Researcher: The target is translation initiation factor IF-1 2: MAKEDTIQMQGEVLENLPSATFKIKLENGHVVLGHISGKMRMHYIRILPGDKVTVELTPYDLSRARIVFRAK

The starting nanobody is: QVQLAETGGGLVQPGGARTLSCAASESISNFFILGWYRQAPGKPRELVAEIFYGGKTRYGDSLKGRFTISRDNAANTVNLQMNNLAPEDTALYYCNAKGVEGLRTQEYWGQGTQVTVSS

Predicted complex (target, then binder):
């Protein structure tokens, strides 16, 4: 399935930004830019400030994350 | 300012073992990737090992399973266990940490610790 070179983290959405991007505070305290995954877009998942999310980062660009799950 | 300090270098006989440690000036759980790199004279710096947030590890191709990276959250160190050392492992070993600040990837390096494998 997915390769072992992704980093999975929990975070909280701080702010919605243009072009379906989001400012996310990660569990380690850092802030990154998130974008919603294609699967979540296809299911019309909306992301709002305060939402708890799971993100994936690659070692090649740690400042950007892909939002793969939204918790309640 | 993040500071990384390596310890554990020195002379070691072929076939020997050694553990390198890297202490950080802030919690190692604040970083996304912690790692060890090495550079022998006249060669490019090469990846030895990385440990990701969450515990996944990656190793350089030439190490043949002789090295193990781990972290010790209680001691706030990232460690490299080196076994069955050979002269080709002689190098300056650097600790590395990767994080994010101001929505930009940030990378931090230690000063390095010399490991010399000799007969």
């Amino acid at each position: 399935m997915a390769k072992e070179d992704t980093i999975q983290m929990q975070g909280e959405v701080l702010e919605n930004l243009p072009s379906a991007t989001f400012k996310i505070k990660l569990e380690n305290g850092h802030v990154v830019l998130g974008h919603i995954s294609g699967k979540m877009r296809m299911h019309y998942i909306r992301i709002l400030p305060g939402d708890k999310v799971t993100v994936e980062l690659t070692p090649y660009d740690l400042s950007r994350a892909r939002i793969v799950f939204r918790a309640k | 300012q993040v500071q990384l300090a390596e310890t554990g270098g020195g002379l070691v006989q072929p076939g020997g073992a050694r553990t390198l440690s890297c202490a950080a000036s802030e919690s190692i759980s604040n970083f996304f990737i912690l790692g060890w790199y090495r550079q022998a004279p006249g060669k490019p710096r090469e990846l030895v090992a990385e440990i990701f947030y969450g515990g996944k590890t990656r190793y350089g191709d030439s190490l043949k399973g002789r090295f193990t990276i781990s972290r010790d959250n209680a001691a706030n160190t990232v460690n490299l266990q080196m076994n069955n050392l050979a002269p080709e492992d002689t190098a300056l070993y650097y600790c590395n940490a990767k994080g994010v600040e101001g929505l930009r990837t940030q990378e931090y390096w230690g000063q390095g610790t010399q490991v010399t494998v000799s007969s």

How does it sit?

Modeller: All structures and outcomes here are computed, so they are plausible but untested by measurement. Numbering is sequential along each chain, not an antibody scheme. Contact partners are the target's unless I say otherwise.

In the nanobody's CDR1, Phe32 lies against Met9, Leu26, Asn28, His30, Leu57 and Leu62, and Ile33 against Ile7 and Pro59. CDR2 meets Glu4, Asp5, Ile7, Met9 and Glu27. CDR3 reaches His30, the Val31–Leu33 strand, Leu62 and Ser63.

Researcher: The nanobody's Phe52 rests on Asp5 and Ile7. What does Phe52→Trp do?

Modeller: It is expected to enhance affinity and becomes the current lead. Tryptophan also reaches Thr6 and Pro59, and the nanobody's Lys56 gains a salt bridge to Asp5. The larger ring probably covers more of this surface.

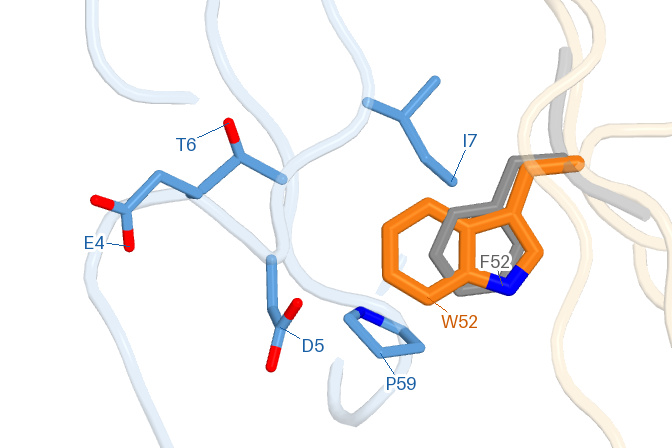
Phe52→Trp beside Asp5, Thr6, Ile7 and Pro59, with the old side chain gray, the new one orange and target residues blue. Dashes in these pictures mark polar contacts in a single prediction; the text counts only contacts that most of the models share.

Researcher: Thr105 touches Leu62 and hydrogen-bonds to its backbone. What about Thr105→His?

Modeller: It is predicted to be tolerated, without displacing the lead. Histidine keeps both interactions, so another polar side chain apparently serves.

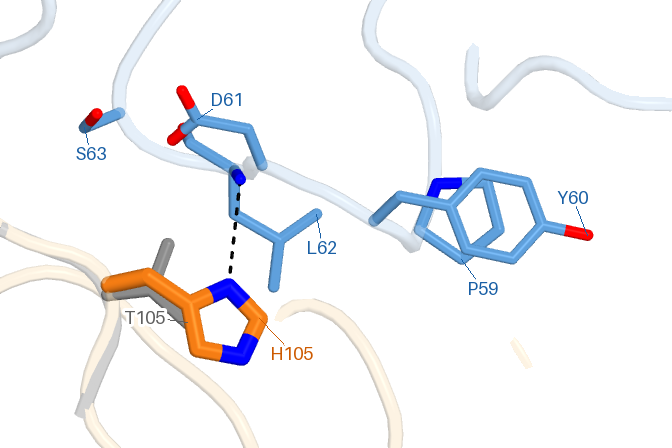
Thr105→His near the target's Asp61, Leu62 and Ser63.

Researcher: And Phe32→Leu, at the ring touching Met9, Leu26, His30, Leu57 and Leu62?

Modeller: Predicted affinity is about the same, so phenylalanine stays. Leucine gives up Leu26 and Leu57, while the nanobody's Tyr53 picks up Asn28. A smaller hydrophobic group seems sufficient.

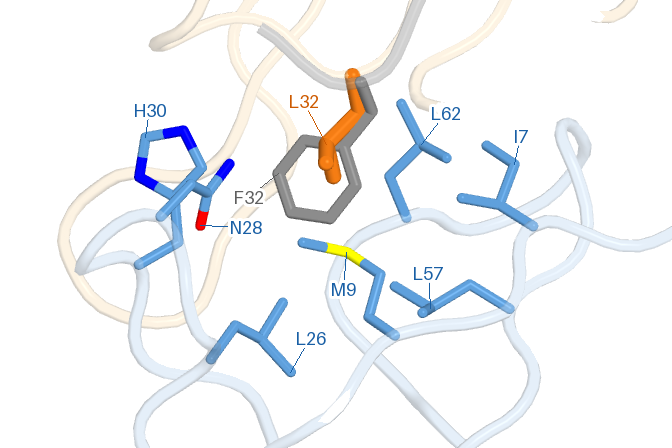
Phe32→Leu among the target's Met9, Leu26, His30, Leu57 and Leu62.

Researcher: Gly99 only grazes Leu62. How does Gly99→Leu fare?

Modeller: That is a predicted gain, and it joins the lead. Leucine lies against His30, probably adding buried surface where glycine has no side chain to offer.

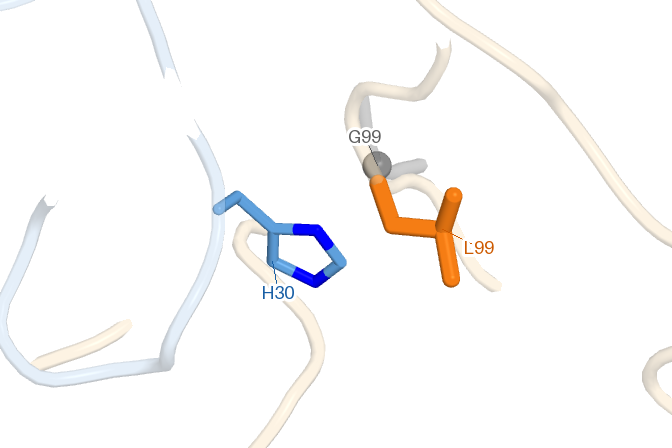
Gly99→Leu beside the target's His30.

Researcher: Phe32 still occupies the patch around Met9, Leu26 and Leu57. What of Phe32→Tyr?

Modeller: It is predicted to be severely damaging and is dropped. The variant has no reliable placement on the target. Since leucine is tolerated, the added hydroxyl may be too long or too polar for this largely hydrophobic site.

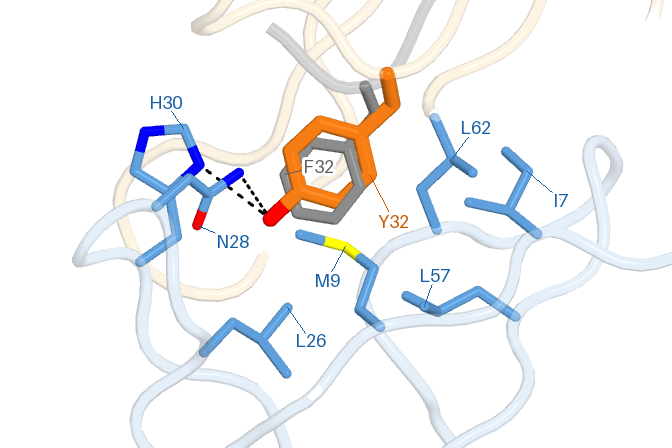
Phe32→Tyr with the target's Met9, Leu26, Leu57 and Leu62.

Researcher: The nanobody's Asn30 makes backbone hydrogen bonds to Asn28 and His30. What happens with Asn30→Lys?

Modeller: No real change is predicted, and the lead stands. The bonds persist, as main-chain bonds can when a side chain is replaced.

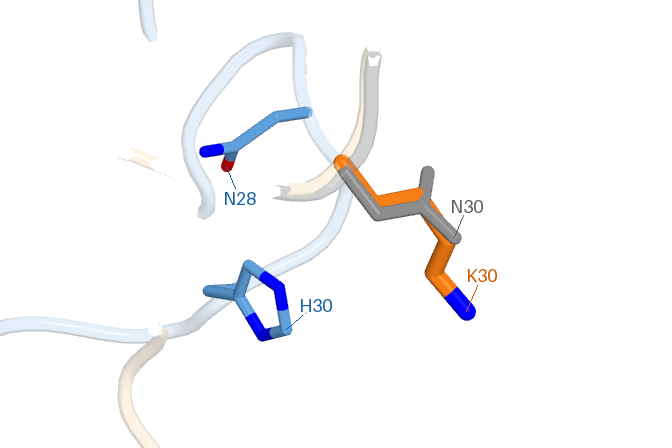
Asn30→Lys near the target's Asn28 and His30.

Researcher: Tyr53 touches Met9 and Glu27 and hydrogen-bonds to the latter. What about Tyr53→Arg?

Modeller: A large predicted loss, so tyrosine stays. No dependable pose emerges. Arginine could in principle pair with Glu27, but that apparently cannot replace the ring's packing.

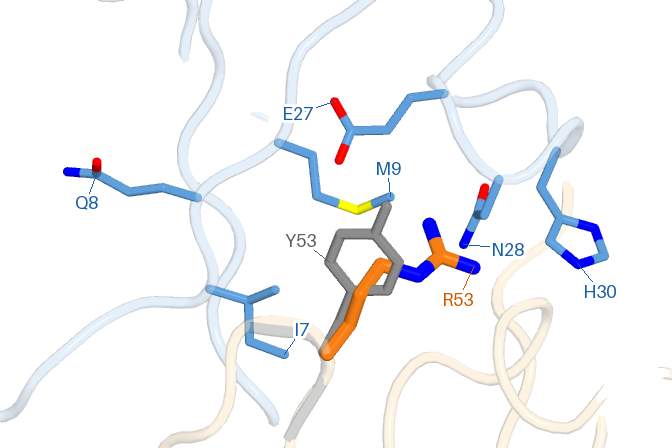
Tyr53→Arg laid onto the earlier design's pose, near the target's Met9 and Glu27.

Researcher: And Asn30→Thr, at the position bonded to Asn28 and His30?

Modeller: This one is predicted to be advantageous and is carried forward. The backbone bonds remain, and the nanobody's Tyr53 gains contact with Asn28. Unlike lysine, threonine is short and branched and may settle the loop, though the contacts don't establish that.

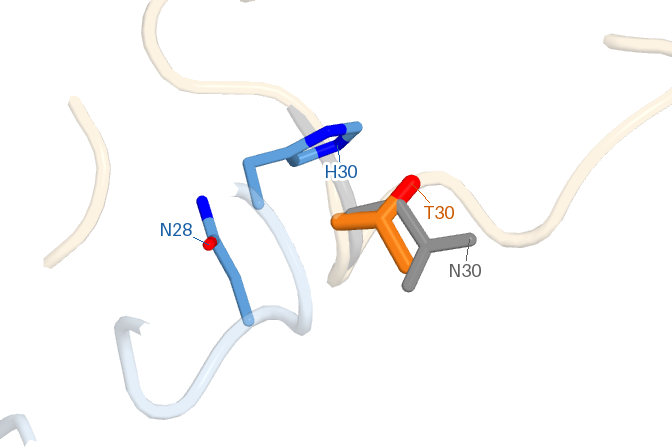
Asn30→Thr near the target's Asn28 and His30.

Researcher: Val100 touches Val32, Leu62 and Ser63, with a backbone bond to His30. What does Val100→Asn do?

Modeller: It is expected to reduce affinity and is set aside. Asparagine keeps that bond, touches His30 and bonds to Val31's backbone, but loses Val32. The nanobody's Ile33 also loses Leu62. The extra hydrogen bond seemingly cannot make up for valine's fit.

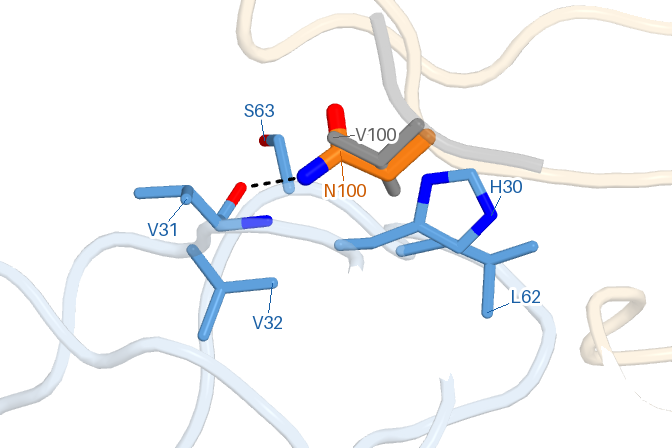
Val100→Asn among the target's His30, Val31, Val32, Leu62 and Ser63.

Researcher: In the current lead, Thr105 bonds to Leu62's backbone. How about Thr105→Val?

Modeller: That variant is predicted to bind more weakly, so threonine remains. Valine rests on Leu62, and the nanobody's Phe32 gains the target's Val32, but the hydrogen bond is gone. Threonine and histidine both make it, which suggests it matters.

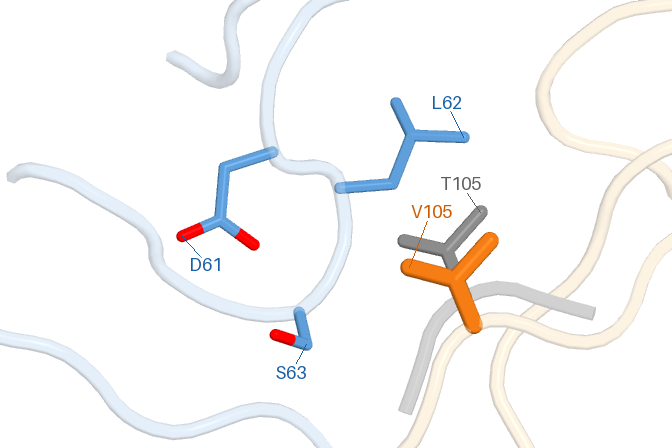
Thr105→Val beside the target's Leu62 and Ser63.

Researcher: Ser29 just brushes Asn28. What of Ser29→Tyr?

Modeller: It is predicted to be neutral and is not kept. Tyrosine hardly reaches Asn28 either, so its ring likely has nothing to cover.

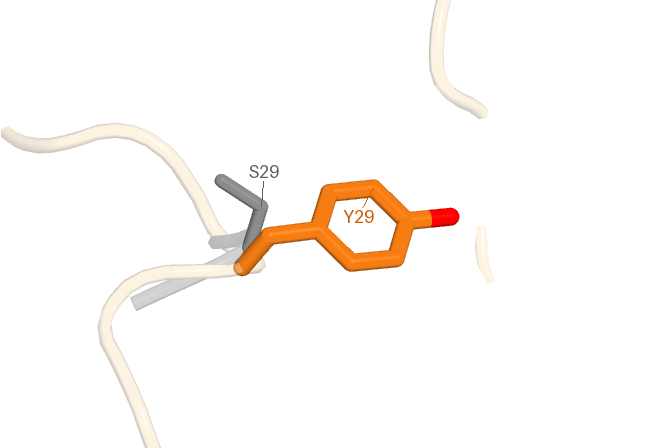
Ser29→Tyr, with no target residue close enough to draw.

Researcher: Arg58 makes glancing contact with Pro59 and Tyr60. What about Arg58→Lys?

Modeller: Expected affinity holds level, and the lead is unchanged. Lysine forms a salt bridge with Asp5, but such pairs often add little when exposed to water.

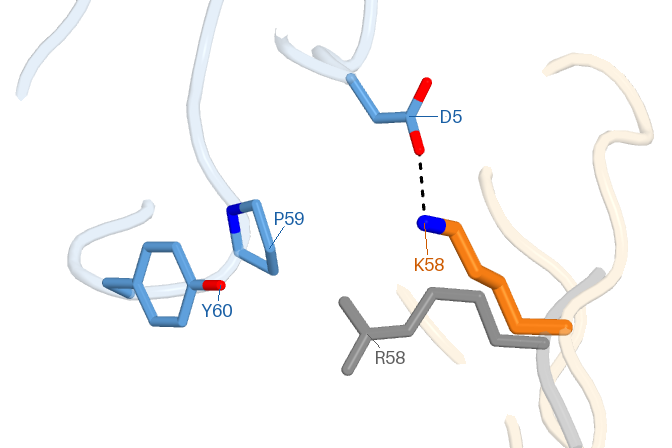
Arg58→Lys near the target's Asp5, Pro59 and Tyr60.

Researcher: And Arg58→Phe, from that same light contact?

Modeller: It is predicted to be tolerated, with arginine retained. The ring lies against Asp5. With charged and aromatic residues performing alike, this position appears to contribute little.

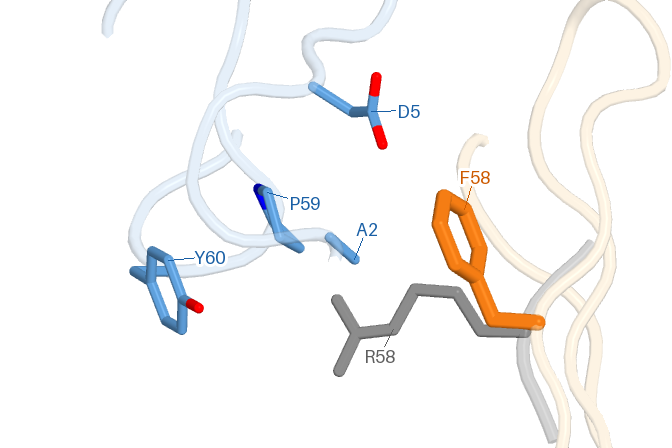
Arg58→Phe near the target's Asp5, Pro59 and Tyr60.

Researcher: Tyr53 now touches Met9, Glu27 and Asn28, still bonding to Glu27. What does Tyr53→Gln do?

Modeller: It is expected to reduce affinity sharply and is discarded. Its position on the target is uncertain. Glutamine and arginine can both donate hydrogen bonds, so the aromatic ring is probably what they lack.

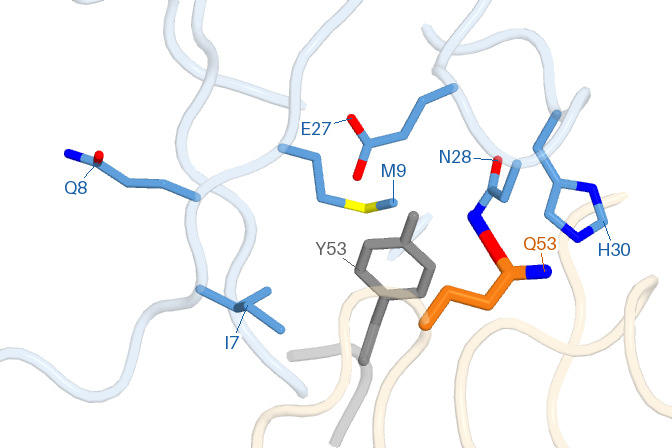
Tyr53→Gln with the target's Met9, Glu27 and Asn28.

Researcher: Leu99 rests on His30. Val100 bonds to His30 and touches Val32, Leu62 and Ser63. What about Leu99→Ile with Val100→Leu?

Modeller: Together they are a predicted loss, and neither is kept. Ile99 retains His30. Leu100 touches His30, Leu62 and Ser63, but loses Val32 and the backbone bond. The nanobody's Leu103 gains Ser63, while its Phe32 loses Asn28, its Ile33 loses Leu62, and its Tyr53 no longer bonds to Glu27. The interface may be shifting, but neither mutation can be blamed alone.

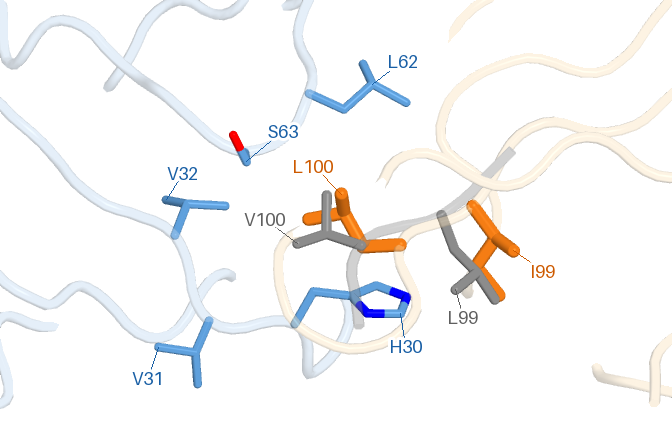
Val100→Leu and Leu99→Ile near the target's His30, Val32, Leu62 and Ser63.

Researcher: Ile33 spans Ile7, Pro59 and Leu62. How does Ile33→Val fare?

Modeller: It is predicted to be damaging, so isoleucine stays. Valine keeps only Pro59, and the nanobody's Val100 loses Ser63. Being a carbon shorter, it probably cannot bridge these hydrophobic residues.

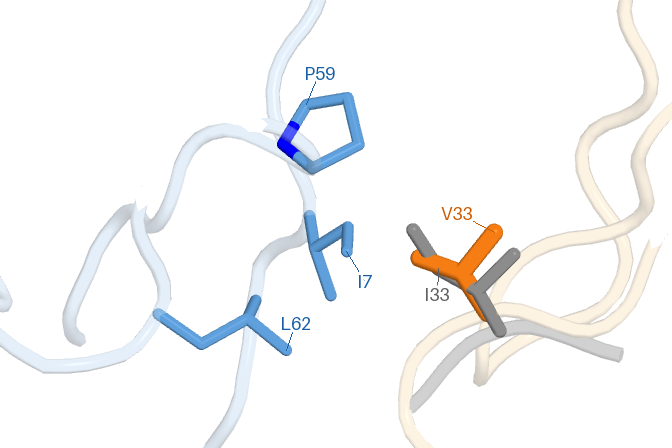
Ile33→Val beside the target's Ile7, Pro59 and Leu62.

Researcher: Lys56 has its salt bridge to Asp5. And Lys56→Asn?

Modeller: Weaker binding is predicted, and lysine is retained. Asparagine merely skims Thr6, likely lacking the reach and charge for this acidic stretch.

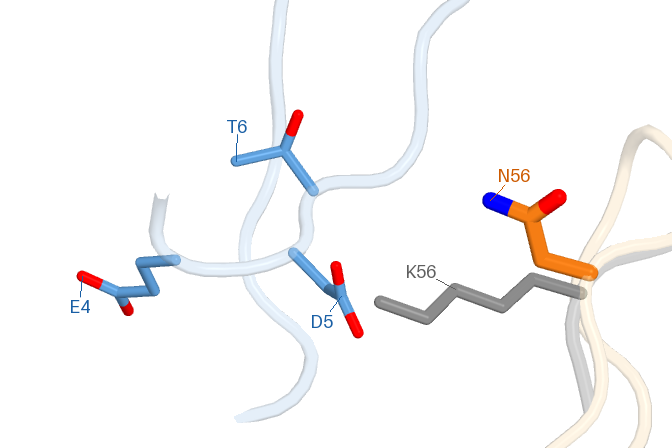
Lys56→Asn near the target's Glu4, Asp5 and Thr6.

Researcher: Ser29 brushes Asn28, and Glu101 has no lasting target contact. What about Ser29→Asn with Glu101→Pro?

Modeller: The pair is predicted to bind more tightly and becomes the current lead. Asn29 only grazes Asn28, as Pro101 does His30, so contacts don't explain the gain. Proline might stiffen CDR3, or losing a negative charge might help, but the mutations' effects cannot be separated.

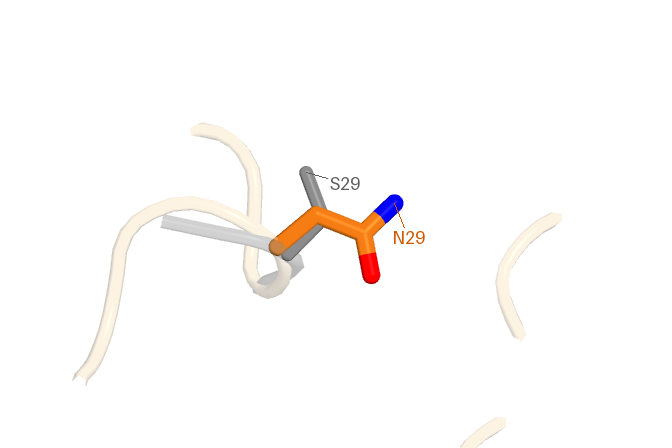
Ser29→Asn, with no target residue close enough to draw.

Researcher: Which design is best overall?

Modeller: That one, carrying Ser29→Asn, Asn30→Thr, Phe52→Trp, Gly99→Leu and Glu101→Pro. It is predicted to bind far more tightly than the start, with moderate confidence in the interface. Its sequence is: QVQLAETGGGLVQPGGARTLSCAASESINTFFILGWYRQAPGKPRELVAEIWYGGKTRYGDSLKGRFTISRDNAANTVNLQMNNLAPEDTALYYCNAKLVPGLRTQEYWGQGTQVTVSS

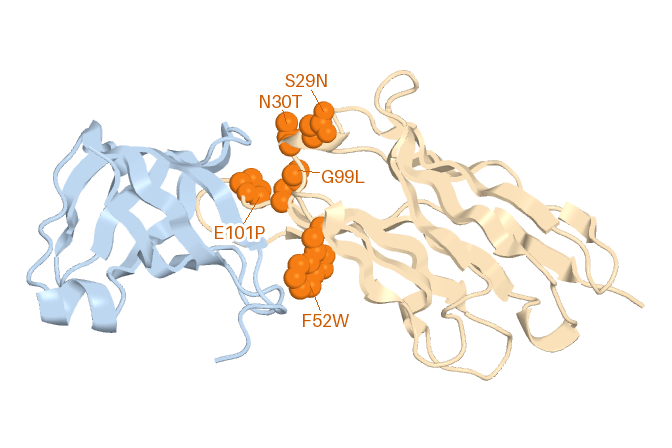
The final complex, with the target pale blue, the nanobody pale orange and side chains that differ from the start as orange spheres.

Researcher: What does this target want from a binder?

Modeller: The predictions favor hydrophobic cover of its Ile7, Met9, Pro59 and Leu62. On the nanobody, that means phenylalanine or leucine at 32, isoleucine at 33, tryptophan at 52 and tyrosine at 53. Around the target's His30, they favor leucine at 99, and threonine at 30 and valine at 100 with their backbone bonds. Leu103 covers the target's Val31–Leu33 strand, though no trial varies it.

They also favor lysine at 56 and a hydrogen-bonding side chain at 105. In the final model, these bond to the backbones of the target's Glu4 and Ser63 respectively, so their exact partners can shift. Position 58 looks permissive, and Asn29 and Pro101 are supported only as a pair.

The predictions disfavor tyrosine at 32 and arginine or glutamine at 53 most strongly. They also weigh against shortening 33, asparagine at 56 or 100, valine at 105, and combining Ile99 with Leu100.